Student: The target is a lipocalin-like domain-containing protein from Runella: MNTPLKSIAFGILFIASLISCTKEPSLPPKERFLSDKPWYVTGYTVQLGSRYEDRLSAMPNCLKDDIYVFTAKKQYEYNAGTTKCDPNDPQVIHTGIWSLSEDGNTLKINIKTGDTGLGLYEYKVTELSEHMLQLQFSDGGFVYRLLFEHP

The starting binder is a nanobody, with both chains numbered sequentially: QVQLVESGGGLVQPGGSLRLSCAASGFISSIKFMAWFRQAPGKEREGVSWLLISGDEATYVDSVKDRFTISRHNANNTVYLQMNMLKPEDTAIYYCAALGPRGNPFIQSYYDYWGQGTQVTVSS

Tutor: Every structure and effect here comes from comparing computed predictions, not from measurement.

Student: Binder I107 rests against target F137, and Q108's backbone hydrogen-bonds to target D139. Is the I107V+Q108E mutant predicted to bind more strongly?

Tutor: No, it is predicted to bind more weakly, so we keep the starting design. V107 touches target F137 and D139. E108 keeps the backbone bond but puts a negative charge beside D139. Repulsion is a plausible cause, though the shorter valine could contribute.

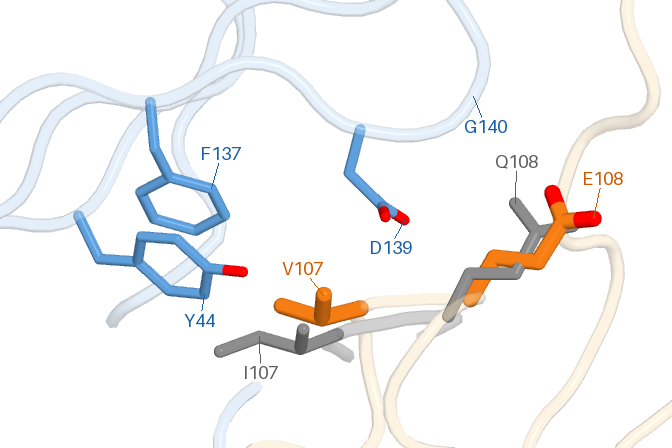
I107V+Q108E near target F137 and D139, with old side chains gray, new ones orange and target residues blue. Throughout, dashed lines are the polar contacts of just the one model drawn; the text follows the consensus of the predictions, so the two can differ.

Student: Binder F33 lies against target P60, while Y113 has no steady contact. Does F33A+Y113K cost us any binding?

Tutor: Yes, predicted binding drops, and neither change stays. Neither new residue holds a contact. Binder L52 now reaches P60 but may not make up for the lost ring, and an indirect effect of K113 remains possible.

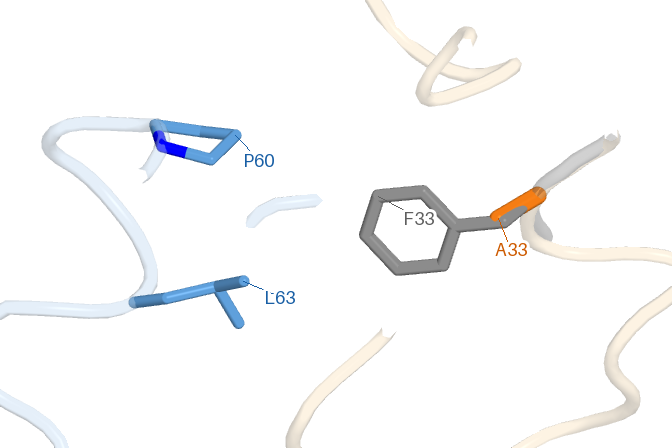
F33A near target P60 and L63.

Student: Binder P101 grazes target I93, and I107 meets target F137. How does P101A+I107L affect the thermodynamic favourability of binding?

Tutor: It is predicted to go up, making this the running best. A101 only brushes target D89 and I93, while L107 fits against target F137, D139 and Y144. Leucine branches farther from the backbone and may suit this aromatic patch better, but removing proline could also relax the loop.

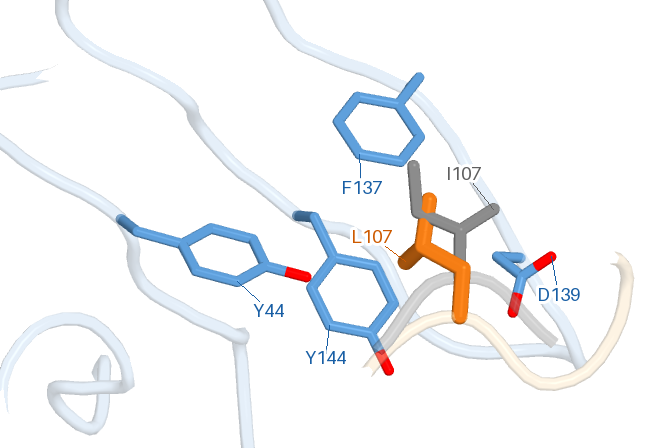
I107L near target F137, D139 and Y144.

Student: Binder N104 skims target Y44, and S109 hydrogen-bonds to target D139 through both backbone and side chain. Would N104F+S109R compromise the hold?

Tutor: Yes, the modelled hold is far weaker, so both are dropped. F104 contacts target Y68, L146 and F148. R109 lies against target Y121, F137 and D139 and bonds to Y123, but keeps only the backbone bond to D139. Added bulk or the missing serine hydroxyl may outweigh the new contacts.

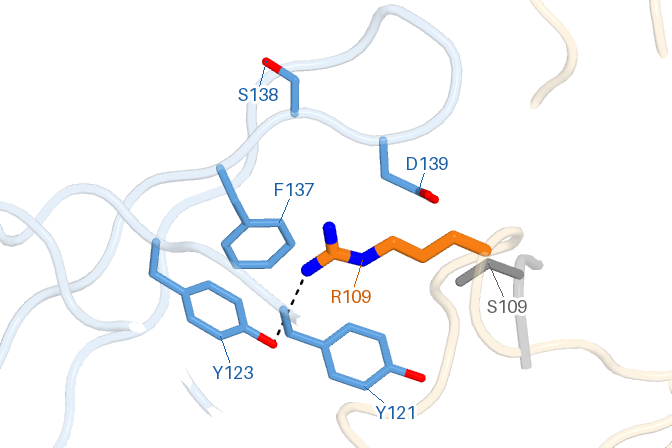
S109R near target Y121, Y123, F137 and D139.

Student: Binder L107 touches target F137, D139 and Y144, and Y110 leans on target Y121. Does L107V+Y110R leave binding intact?

Tutor: Yes, predicted binding is essentially untouched, and the running best stands. V107 loses Y144, while R110 stays against Y121 and adds a hydrogen bond to it. The effects may cancel, or both may be small.

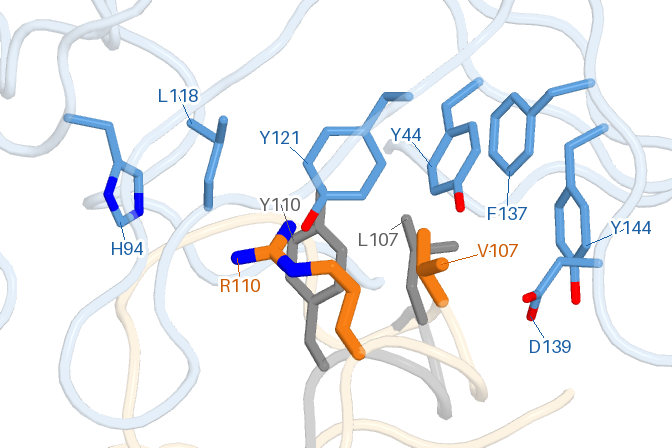
L107V+Y110R near target Y121, F137 and Y144.

Student: Binder Q108 has its backbone bond to target D139 and touches target G140. Does Q108Y retain less affinity than the running best?

Tutor: No, expected affinity is about the same, so Q108 stays. Tyrosine preserves both contacts. A bond made through the backbone probably leaves some freedom in the choice of side chain.

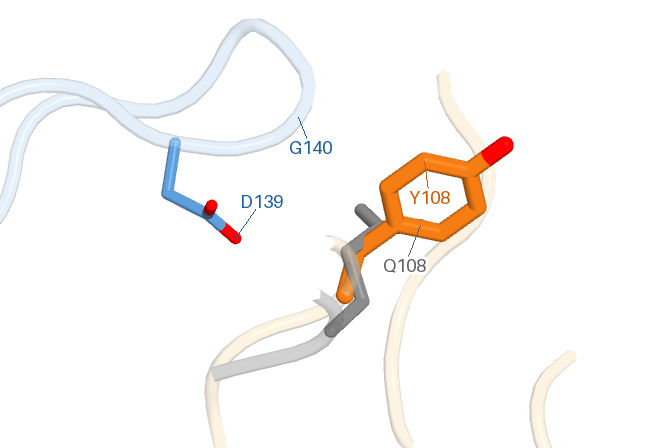
Q108Y near target D139 and G140.

Student: Binder G103 has no stable contact, while F106 sits against target Y44, A58 and M59. Is G103L+F106S predicted to bind more strongly?

Tutor: No, far more weakly in the prediction, and it is discarded. The mutant cannot be placed reliably on the target, so contacts offer no explanation. The CDR3 loop may need glycine's flexibility, but the two changes are not separated.

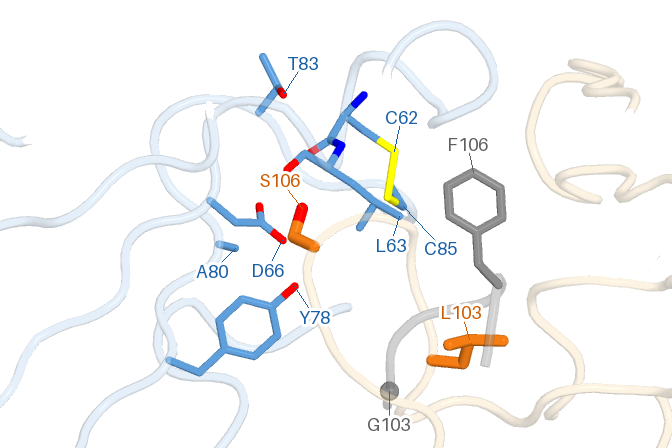
G103L+F106S laid onto the earlier design's pose, near target L63, D66 and Y78.

Student: Binder S109 still bonds to target D139 through backbone and hydroxyl. Does S109D cost us anything?

Tutor: Yes, a great deal of predicted binding, so serine stays. No dependable pose emerges. Still, this single change suggests that swapping a hydrogen-bond donor for a carboxylate beside acidic D139 turns attraction into repulsion.

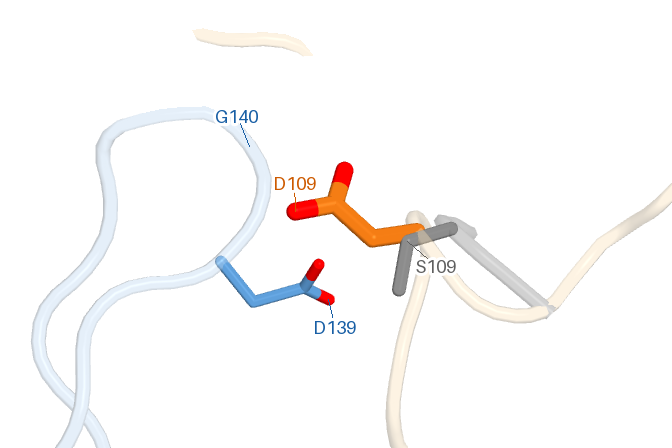
S109D near target D139 and G140.

Student: Binder F106 contacts target Y44, A58 and M59, and Q108 contacts target D139 and G140. What does F106W+Q108D do to the favourability of binding?

Tutor: Computed favourability goes down, and neither change is kept. W106 touches A58 and bonds to its backbone but loses Y44 and M59. D108 gives up the backbone bond and brings like charge near D139. That echoes E108, although tryptophan's bulk may also matter.

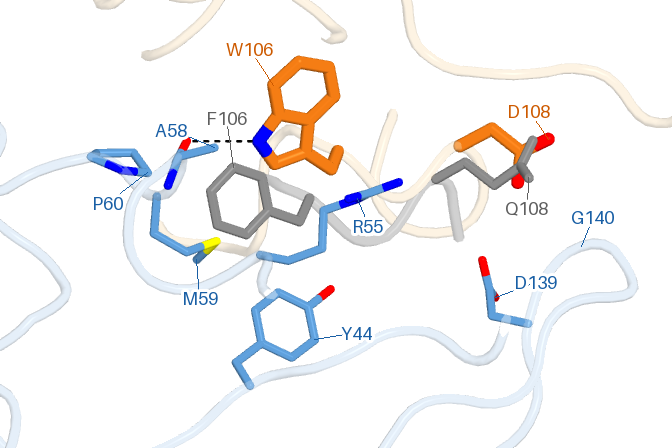
F106W+Q108D near target Y44, A58, M59 and D139.

Student: Binder G55 makes no lasting contact, and Y110 rests on target Y121. Would G55R+Y110K likely compromise the hold?

Tutor: Unlikely; the hold is predicted to tighten, and this becomes the running best. Binder R55 reaches target C62 and hydrogen-bonds to the backbone of target K84 and C85, while K110 stays against Y121. Binder R102 also gains contacts with target C85 and H94. The new CDR2 bonds may help, as may extra positive charge on an acidic site, but neither change can take sole credit.

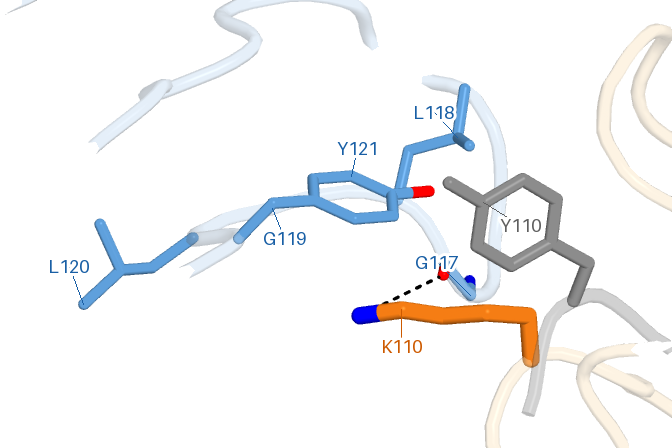
Y110K near target L118 and Y121.

Student: Binder N104 now touches target Y44 and hydrogen-bonds to it. Does N104D leave binding intact?

Tutor: Yes, and it improves predicted binding, so D104 joins the running best. It keeps both interactions, while binder L107 regains target Y144 and binder F33 settles against target P60. A carboxylate may accept the tyrosine's hydrogen bond better than an amide, with almost no change in size.

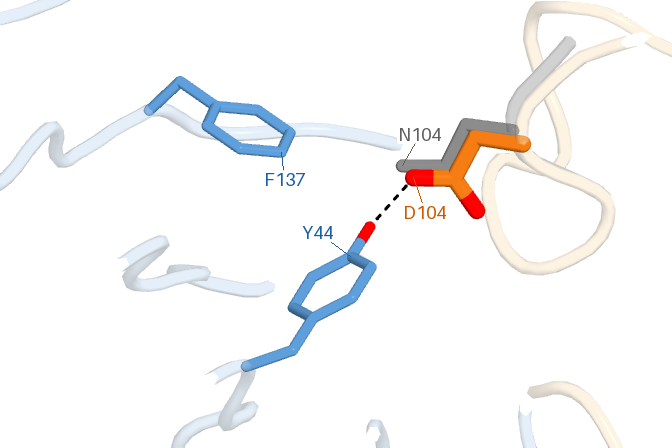
N104D near target Y44 and F137.

Student: Binder S54 bonds to the backbone of target C85 and touches target D86. Does the S54A mutant retain less affinity?

Tutor: No, modelled affinity is similar, and we keep serine. Alanine still touches D86 but loses the hydrogen bond, which suggests that bond adds little.

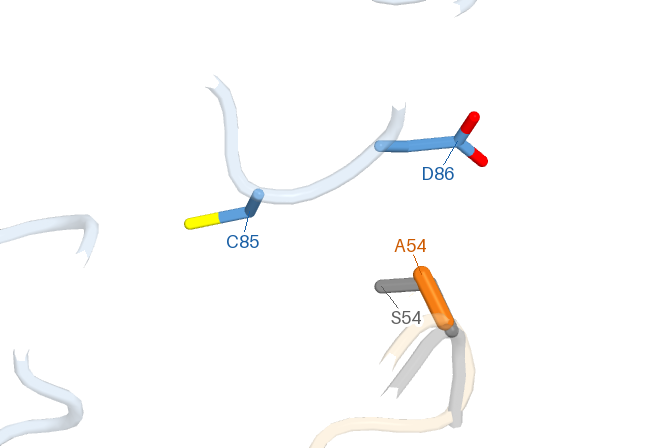
S54A near target C85 and D86.

Student: Binder D112 has no steady partner on the target. Is D112N predicted to bind more strongly?

Tutor: No, it appears comparable and is not carried forward. N112 has no steady partner either, so this charge is probably too remote to matter much.

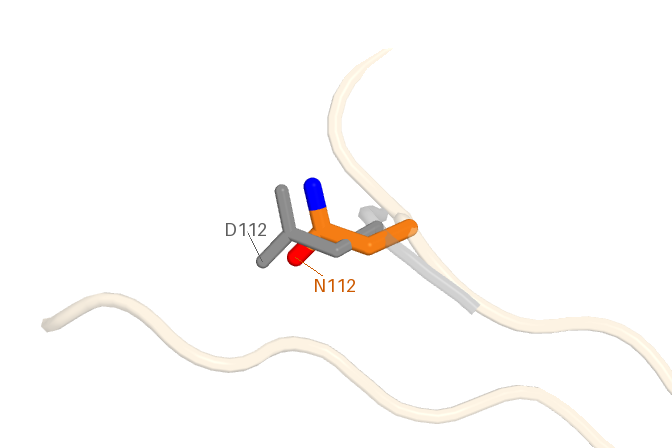
D112N, with no target residue close enough to draw.

Student: With binder S54 contacting target C85 and D86, and D112 still unengaged, does S54A+D112N cost any binding?

Tutor: No cost is predicted, and the running best is unchanged. A54 again keeps only D86, N112 stays free, and binder K32 gains a salt bridge to target D86. The pair behaves much like each change alone.

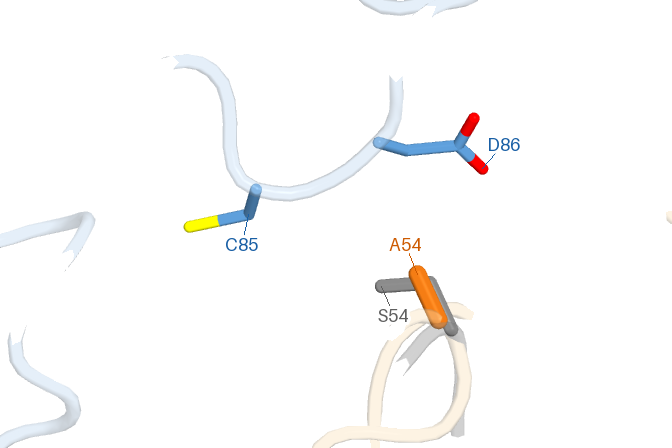
S54A in the double mutant, near target C85 and D86.

Student: Binder F33 covers target P60, and L107 sits among target F137, D139 and Y144. How does F33S+L107E affect favourability?

Tutor: It falls in the prediction, so both are rejected. S33 loses its contact, while E107 loses Y144 and carries negative charge toward D139, still touching it and F137. Lost hydrophobic packing, repulsion or both could explain the drop.

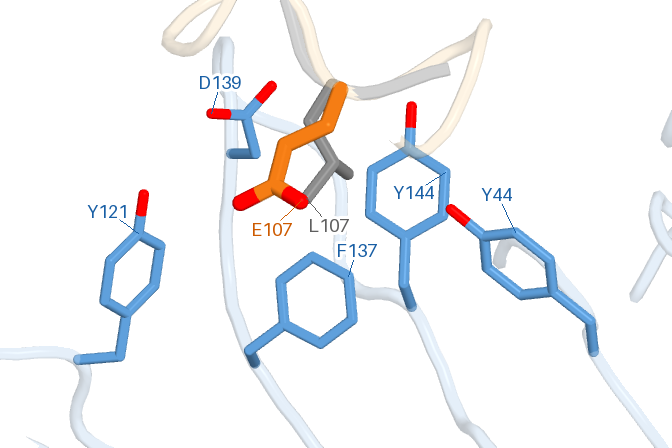
L107E near target F137, D139 and Y144.

Student: Binder F106 nestles against the target's Y44, R55, A58 and M59. Would F106G compromise the hold?

Tutor: Unlikely; the modelled hold stays about the same, though we keep F106. Glycine merely grazes target Y144, but binder W50 now touches target A58 and bonds to its backbone, and binder E57 bonds to target N61. These may compensate. Losing the ring alone therefore seems insufficient to explain G103L+F106S.

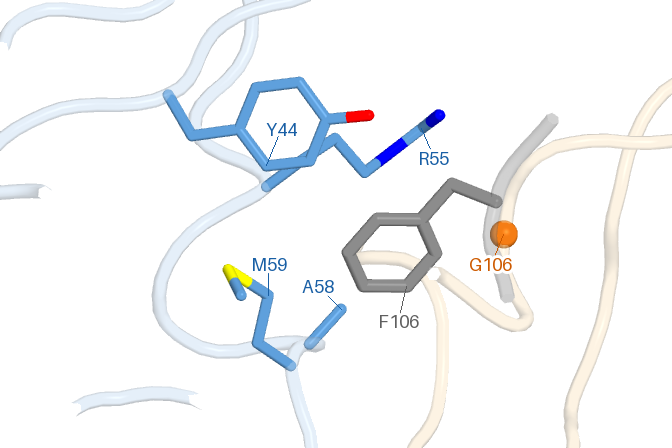
F106G near target Y44, R55, A58 and M59.

Student: Binder S54 contacts target C85 and D86. Binder R102 lies along target L63, A80, C85 and I93, with salt bridges to target D66 and D89. Does S54R+R102L leave binding intact?

Tutor: Yes, predicted binding is about level, and neither change is adopted. R54 trades the C85 bond for a salt bridge to D86. L102 loses arginine's bridges but touches C85 and bonds through its backbone to target H94. Gains at one position may offset losses at the other.

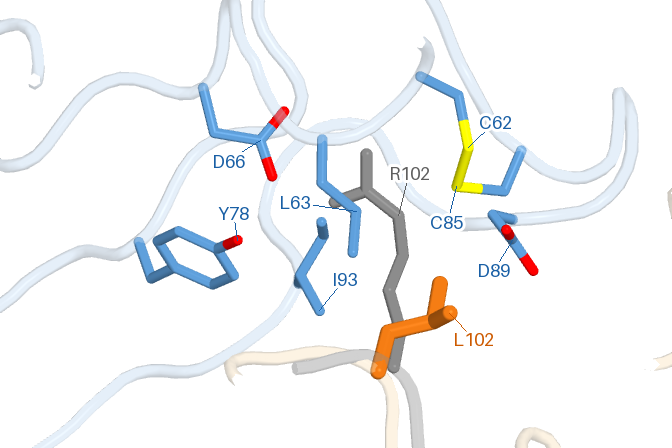
R102L near target L63, D66, C85 and D89.

Student: Which design is best overall?

Tutor: The one carrying G55R+P101A+N104D+I107L+Y110K, predicted to bind far better than the start, with a confidently modelled interface: QVQLVESGGGLVQPGGSLRLSCAASGFISSIKFMAWFRQAPGKEREGVSWLLISRDEATYVDSVKDRFTISRHNANNTVYLQMNMLKPEDTAIYYCAALGARGDPFLQSKYDYWGQGTQVTVSS

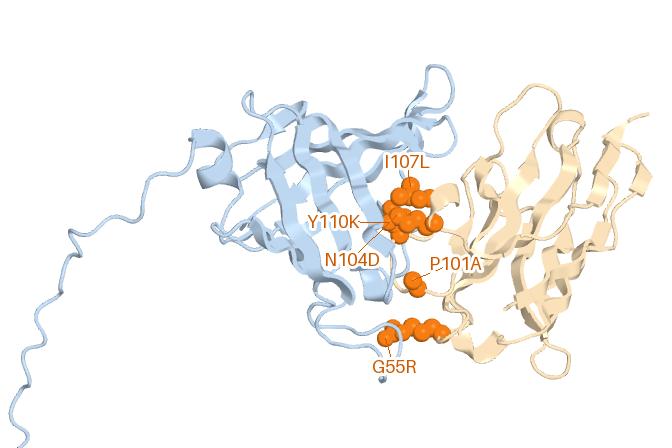
The final complex, with target pale blue, binder pale orange and side chains that differ from the start as orange spheres.

Student: What does this target want from a binder?

Tutor: In CDR3, the predictions most clearly favor serine at 109, bonding to target D139, and aspartate at 104, bonding to target Y44. Paired changes also support leucine at 107 against target F137 and Y144, alongside A101, and arginine at 55 reaching the backbone of target K84 and C85, alongside K110 on target Y121. An aromatic ring at binder 33 over target P60 looks worth keeping.

They disfavor acidic side chains at binder 107 through 109, beside target D139, and suggest caution with bulk at 103, 104 and 109, although most of that evidence comes from pairs. Binder 54 and 112 tolerate the changes tried, 108 accepts tyrosine and 106 even accepts glycine, so a residue with extensive contacts is not necessarily essential.